The binder covers a surface of a DUF1797 family protein from Peribacillus made up of the N-terminal helix, the loop after it and the edge of a β-strand. In the starting model, a binder strand pairs with that edge while the binder's first helix lies across the target's helix and loop. All structures and changes in binding described here are predictions, not measurements.

Target sequence: MSLEHAKTMLKTIKQYSNSEISLTFNDNRSTPILCVCYKGSYFEITNLRTSDIKTFNDVESTIVFIETELHDKVLHPSNC

Starting binder: SLPGITITINPTGPMTPEVVNDISNFISSLVKQTPSFSSKLIKKILKKLKKIKKLKSKKKKKRGFKRILKIVAKVLN

This is the structural model for those sequences.
Amino acid sequence: MSLEHAKTMLKTIKQYSNSEISLTFNDNRSTPILCVCYKGSYFEITNLRTSDIKTFNDVESTIVFIETELHDKVLHPSNC
Amino acid sequence: SLPGITITINPTGPMTPEVVNDISNFISSLVKQTPSFSSKLIKKILKKLKKIKKLKSKKKKKRGFKRILKIVAKVLN
């Protein structure tokens, strides 16, 4: 999916924060890697493999972290 | 670009009208803002959201929302 789609989703989650919606970002094998939710004033990102939790105050920093975490995962070529 | 996503509803409490409205508004706002959604698909999704609000049980509402969110995620992926 595109970065613009992800950015729009995060903005919309923040706007409708009572929706209790979370986003799970998967790898190319559909394995859950990151879970993202909004906690009323910040985004919380949980690494589902390590259980690490990080927080970010805005959409832009949240997107940068997601991109970095998933881009740095050199697991396999993108074309199976 | 980013890998695919799954959109999940994880309510910690009851499916109050406020929660139901926020889920519905999240979906409607997201699809209206995203160029990848055709006007035909947007209208179909909005009609389904109206039907879900009329459902009697929170379990049926959750299931309806989950089905719509799978469609939305498929288009976004």
């Amino acid at each position: 999916m595109s970065l613009e789609h992800a950015k729009t989703m995060l903005k919309t989650i923040k706007q409708y924060s009572n929706s209790e919606i979370s986003l799970t970002f998967n790898d190319n094998r559909s394995t859950p890697i990151l879970c993202v939710c909004y906690k009323g004033s910040y985004f919380e990102i949980t690494n589902l493999r390590t259980s690490d939790i990080k927080t970010f105050n805005d959409v832009e920093s949240t997107i940068v972290f997601i991109e970095t975490e998933l881009h740095d995962k050199v697991l396999h070529p993108s074309n199976c | 670009s980013l890998p695919g996503i799954t959109i999940t509803i994880n309510p910690t409490g009851p499916m109050t009208p406020e929660v139901v409205n926020d889920i519905s508004n999240f979906i409607s706002s997201l699809v209206k803002q995203t160029p990848s959604f055709s006007s035909k698909l947007i209208k179909k999704i909005l009609k389904k959201l109206k039907k879900i609000k009329k459902l009697k049980s929170k379990k049926k509402k959750k299931r309806g929302f989950k089905r719509i969110l799978k469609i939305v995620a498929k288009v976004l992926n």

Design 1 applies N10P, T12A and D22N to the starting binder, and predicted affinity stays about level. In the loop after the binder's strand, positions 10 and 12 lose backbone hydrogen bonds to target E20, though the proline still touches it. In the first helix, N22 stays against target N18 and S19 but loses target Y16 and the bond to the N18 backbone. The contacts do not explain why these losses cost so little. The starting binder remains the current lead.

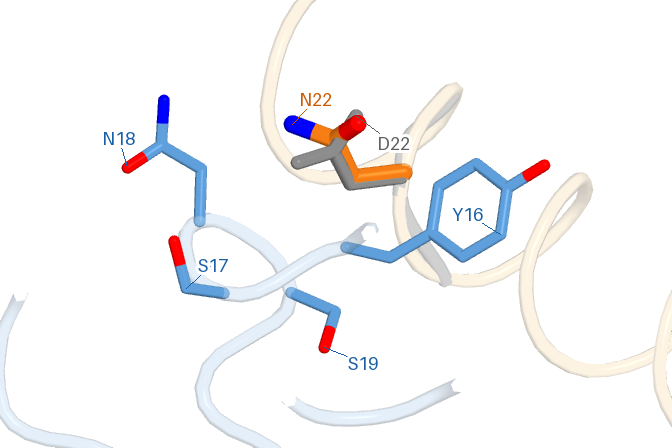
D22N beside target Y16, S17, N18 and S19, with the old side chain gray, the new one orange and target residues blue. The close-ups each come from a single predicted structure, whose polar contacts are dashed; only those that persist from model to model count as bonds in the text.

Design 2 makes the swap P11G, and the modelled interaction gets stronger. The loop proline only grazes target E20, whereas glycine forms a backbone hydrogen bond to it, and binder T8 gains a bond to target S22. Glycine's flexibility and free backbone NH probably help the loop settle against the target. This becomes the current lead.

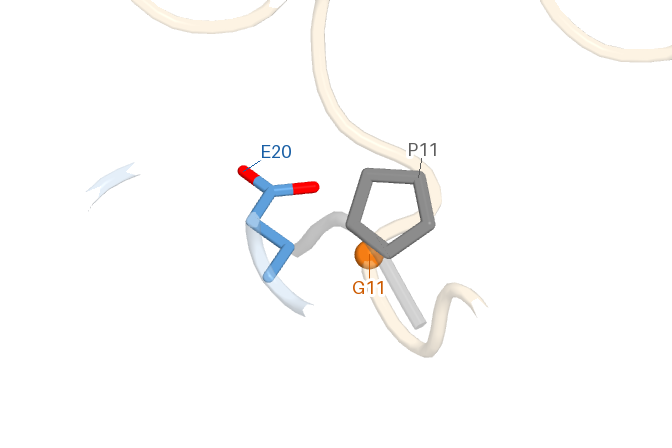
P11G next to target E20.

Design 3, with N25V in the first helix, ranks worse and is dropped. Valine touches target Y16 just as asparagine does. Binder I23 gains contact with target E20, but binder D22 loses target Y16 and its bond to the target N18 backbone, and binder T6 loses a bond to target N26. A β-branched residue may suit this helix poorly and disturb its neighbours.

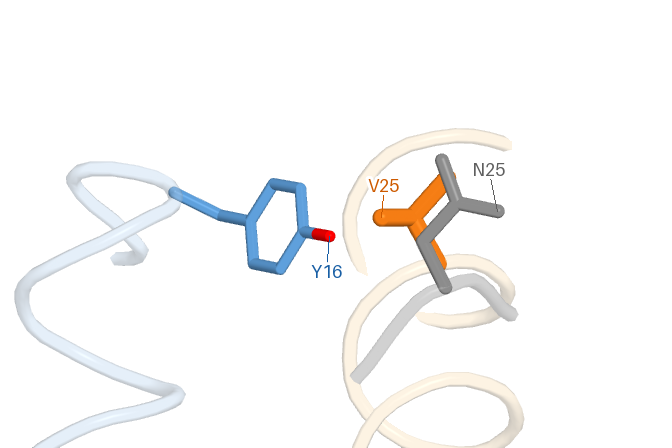
N25V next to target Y16.

Design 4 introduces F26P, and predicted affinity falls. The phenylalanine reaches from the first helix to target T12, I13, Y16 and I21, of which proline keeps only Y16 and I21. The binder also shifts, with its G4 pairing with target N28 instead of N26. Both the missing aromatic bulk and proline's disruption of the helix are plausible causes. F26 stays.

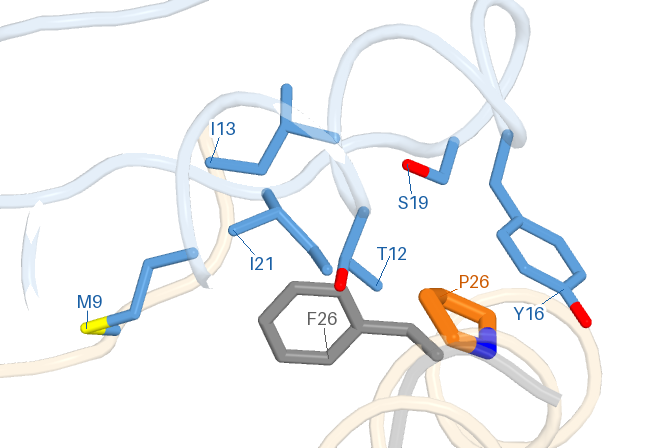
F26P among target M9, T12, I13, Y16, S19 and I21.

Design 5 carries P3K and ranks about the same as the current lead. In the binder's N-terminal loop, lysine keeps contact with target D27 and trades target L70 for N28. A positive charge near that aspartate brings no evident benefit, and the swap is not kept.

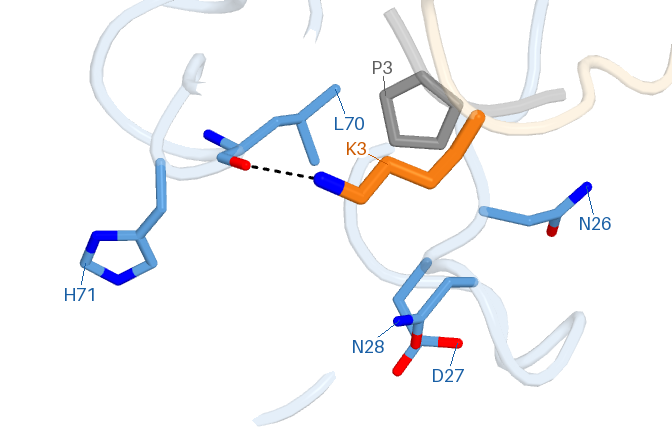
P3K with target N26, D27, N28, L70 and H71.

Design 6 combines P3N, N10P and V19Q, and predicted affinity rises. In the first helix, V19 touches only target E20, while the longer, polar glutamine also lies against target S19 and hydrogen-bonds to its backbone. Binder I23 gains target I21, and binder N3 keeps target D27 but lets go of L70. Binder P10 rests on target S22, giving up the asparagine's bonds to E20 and S22, and the bonds gained in design 2 disappear too. Q19 may offset these losses, but no swap is tested alone. All three pass into the current lead.

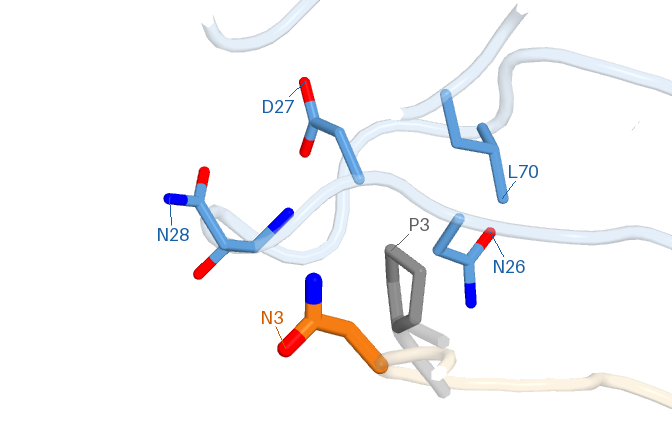
P3N with target N26, D27, N28 and L70.

Design 7 tests S29D, leaving the modelled interaction essentially unchanged. Both side chains sit in the first helix against target Y16, and aspartate adds a hydrogen bond to it. The cost of taking water away from a carboxylate may cancel that gain. The current lead keeps serine.

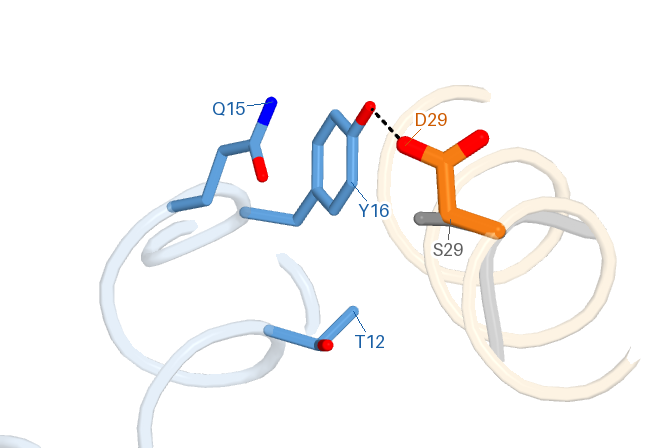
S29D near target T12, Q15 and Y16.

With D22S, design 8 ranks worse. Serine still touches target N18 and S19, but it loses target Y16 and bonds to the backbone of S19 instead of N18. Among other changes, binder Q19 loses target E20 and binder Q33 loses target T8. Serine may be too short to span this target loop as aspartate does, and D22 is retained.

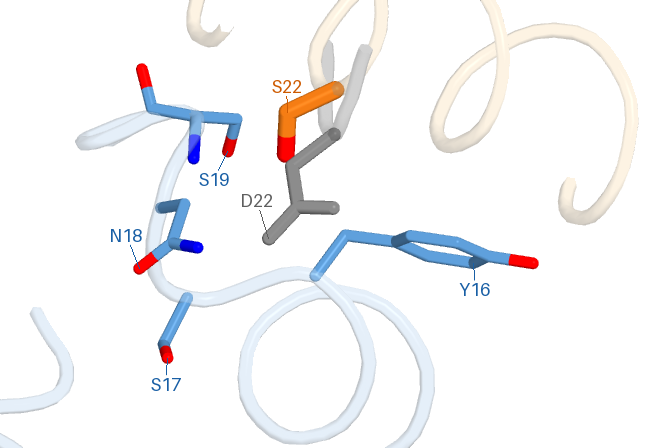
D22S beside target Y16, S17, N18 and S19.

In design 9 the swap is G4D, and the modelled interaction gets stronger. This position, just before the binder's strand, makes the same backbone hydrogen bonds to target N26 with either residue. The gains lie elsewhere: binder L2 meets target E67, binder N3 meets target L70, and binder F26 meets target M9. Aspartate may help by restraining a flexible glycine backbone. This design becomes the current lead.

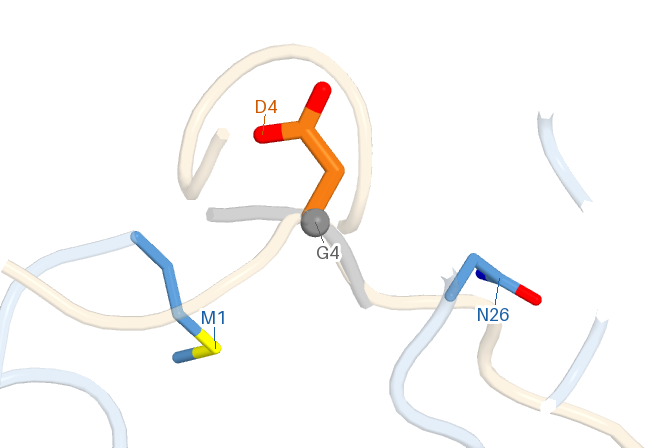
G4D with target M1 and N26.

Design 10 brings together D4S, D22S and S29D, and predicted affinity falls. Binder S4 adds a hydrogen bond to target N26, and binder D29 adds one to target Y16. Binder S22 bonds to the backbones of target Y16 and S19 but lacks aspartate's packing against Y16 and its bond to N18. Binder L2 also loses packing with target M1, L3 and F25. D22S is a likely contributor, given design 8, though D4S may share the cost. None is kept.

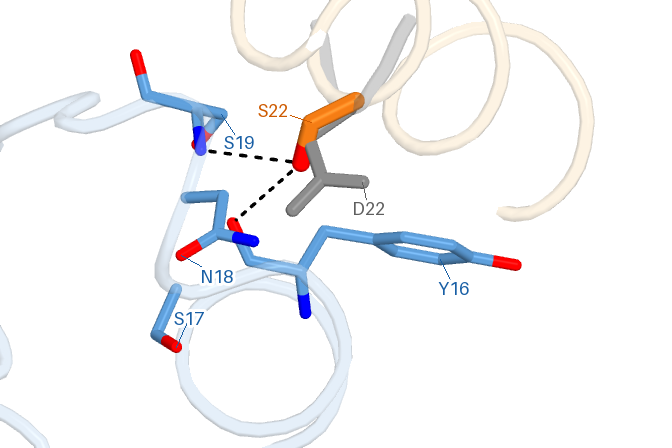
D22S, one swap of design 10, with target Y16, S17, N18 and S19.

Design 11 makes the swap D22R, and the modelled interaction gets weaker. Arginine touches target N18 and S19 but loses Y16 and the N18 backbone bond, while binder Q19 loses its hold on target S19. Size and shape may matter here more than negative charge, since the similarly sized asparagine is tolerated in design 1. That comparison is uncertain, because asparagine loses the same direct contacts and comes with other swaps. Aspartate stays.

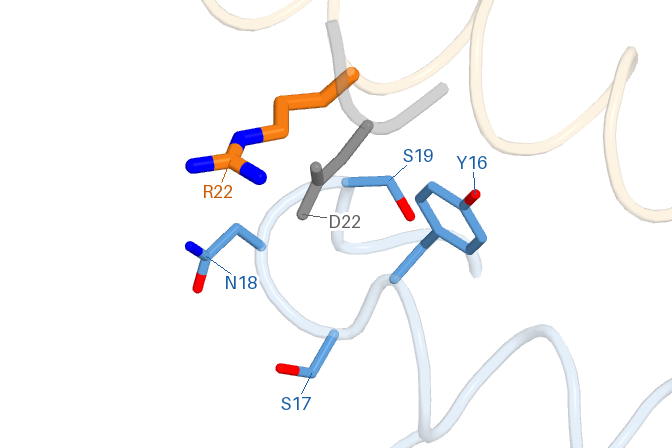
D22R beside target Y16, S17, N18 and S19.

Design 12, with I23V, shows no appreciable change in predicted affinity. Valine reaches target S19 and I21 from the first helix just as isoleucine does, so the extra carbon seems dispensable. The current lead is unchanged.

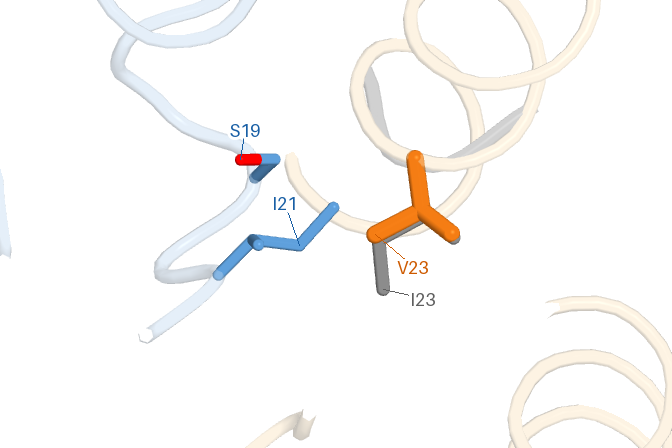
I23V with target S19 and I21.

Design 13 carries K66R and ranks level with the current lead. Neither residue makes lasting contact with the target from this spot in the third helix, and the charge is conserved. Binder P10 loses target S22 at no apparent cost. The swap is not carried forward.

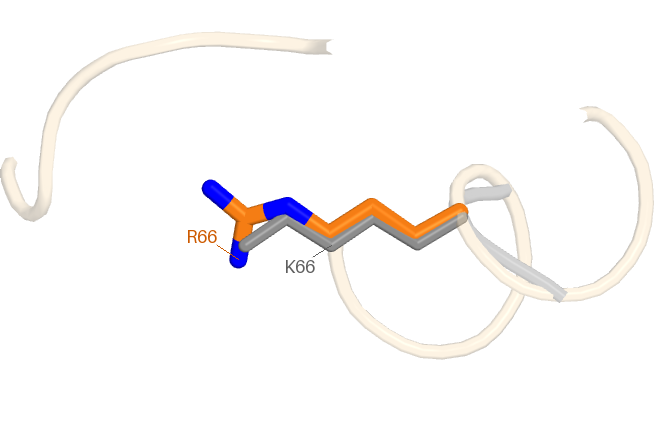
K66R, with no target residue near enough to be drawn.

Design 14 combines L30F, T34S and L76K, and it ranks worse. Binder F30 adds target H5 to leucine's contacts with target T8 and M9, while binder S34 hydrogen-bonds to H5 where threonine rests against it. In the third helix, L76 lies on target H5 and M9 and makes a backbone bond to H5; lysine loses all of this and touches target M1 instead. Binder F26 also loses target Y16, and binder N3 trades target L70 for N28. Lost hydrophobic cover at 76 or crowding at 30 could be responsible, but the effects cannot be separated. All three are dropped.

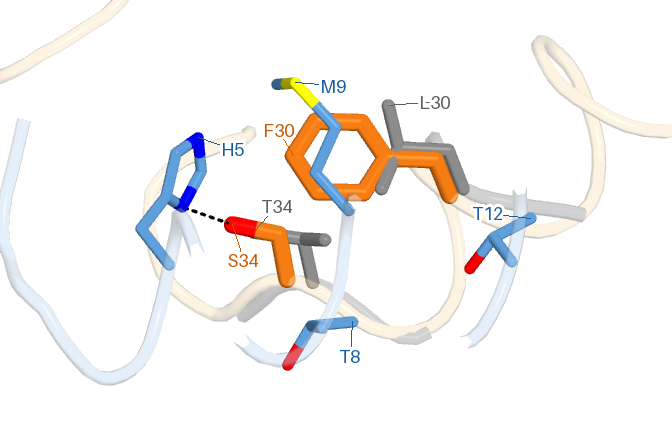
L30F and T34S with target H5, T8, M9 and T12.

Design 15 applies I23V, Q33R and L69V, and predicted affinity falls. Binder V23 keeps its contacts, and binder R33 stays on target T8 while adding hydrogen bonds to target T12 and Q15. In the third helix, the shorter V69 no longer reaches target I21. Binder I7, P10 and Q19 lose target M9, S22 and E20 respectively, though P10 picks up E20. Since I23V alone is neutral, the cost probably comes from the other swaps or from trimming both neighbours of target I21 at once. The current lead stands.

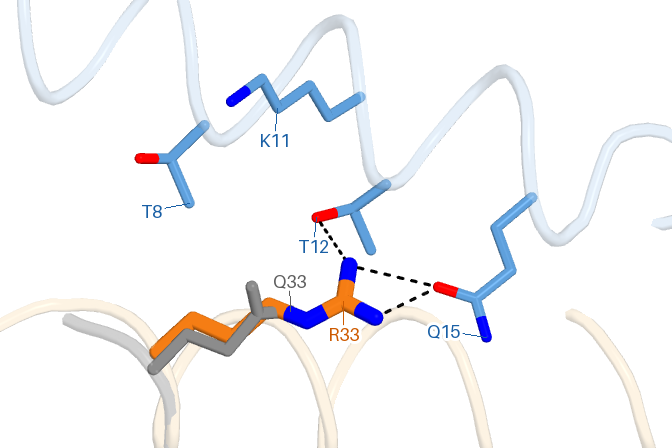
Q33R near target T8, K11, T12 and Q15.

Design 16 tests I5V, and the modelled interaction holds about steady. In the binder's strand, valine keeps target M1, L23 and F25 and exchanges target T24 for M9. Binder F26 loses target M9, while binder L2 gains target I66. Either β-branched side chain appears to suit the strand, and the current lead keeps isoleucine.

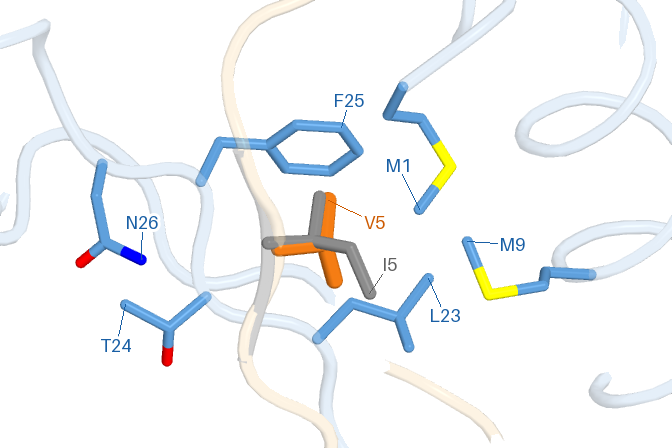
I5V among target M1, M9, L23, T24, F25 and N26.

The best overall is design 9, which carries P3N, G4D, N10P, P11G and V19Q. It ranks far better than the starting binder, and its interface is predicted with confidence.

Final binder: SLNDITITIPGTGPMTPEQVNDISNFISSLVKQTPSFSSKLIKKILKKLKKIKKLKSKKKKKRGFKRILKIVAKVLN

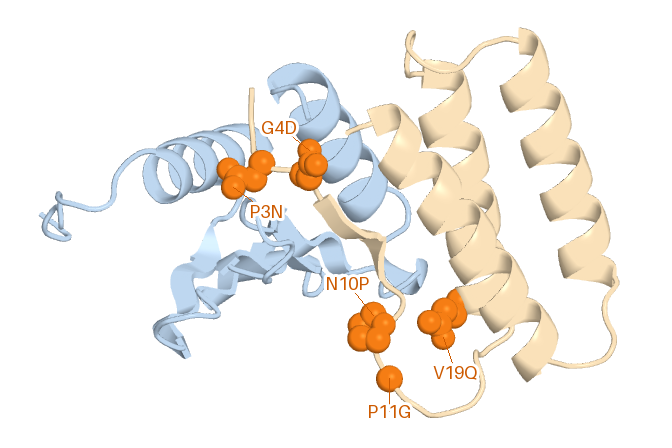
The whole final complex, with the target pale blue, the binder pale orange and side chains that differ from the start as orange spheres.

Against this target, the predictions favor a binder that pairs its backbone at positions 4, 6 and 8 with target N26, T24 and S22, and supports that pairing with hydrophobic side chains. Binder L2 and I5 cover target M1 and F25, the aromatic F26 spans target M9, T12, I13, Y16 and I21, and leucines at binder 30, 69 and 76 add cover over target H5, M9 and I21. Valine is tolerated singly at binder 5 or 23.

Along the target's loop, the predictions favor polar side chains that reach its backbone: aspartate at binder 22 and, less certainly, glutamine at 19. In the binder's own loops they prefer glycine to proline at 11 and aspartate to glycine at 4. They disfavor proline at 26, valine at 25, serine or arginine at 22, and the combinations that replace the third helix's contacting leucines. Extra hydrogen bonds from binder 29 or 33 come with no predicted gain, so they appear a poor trade for existing packing.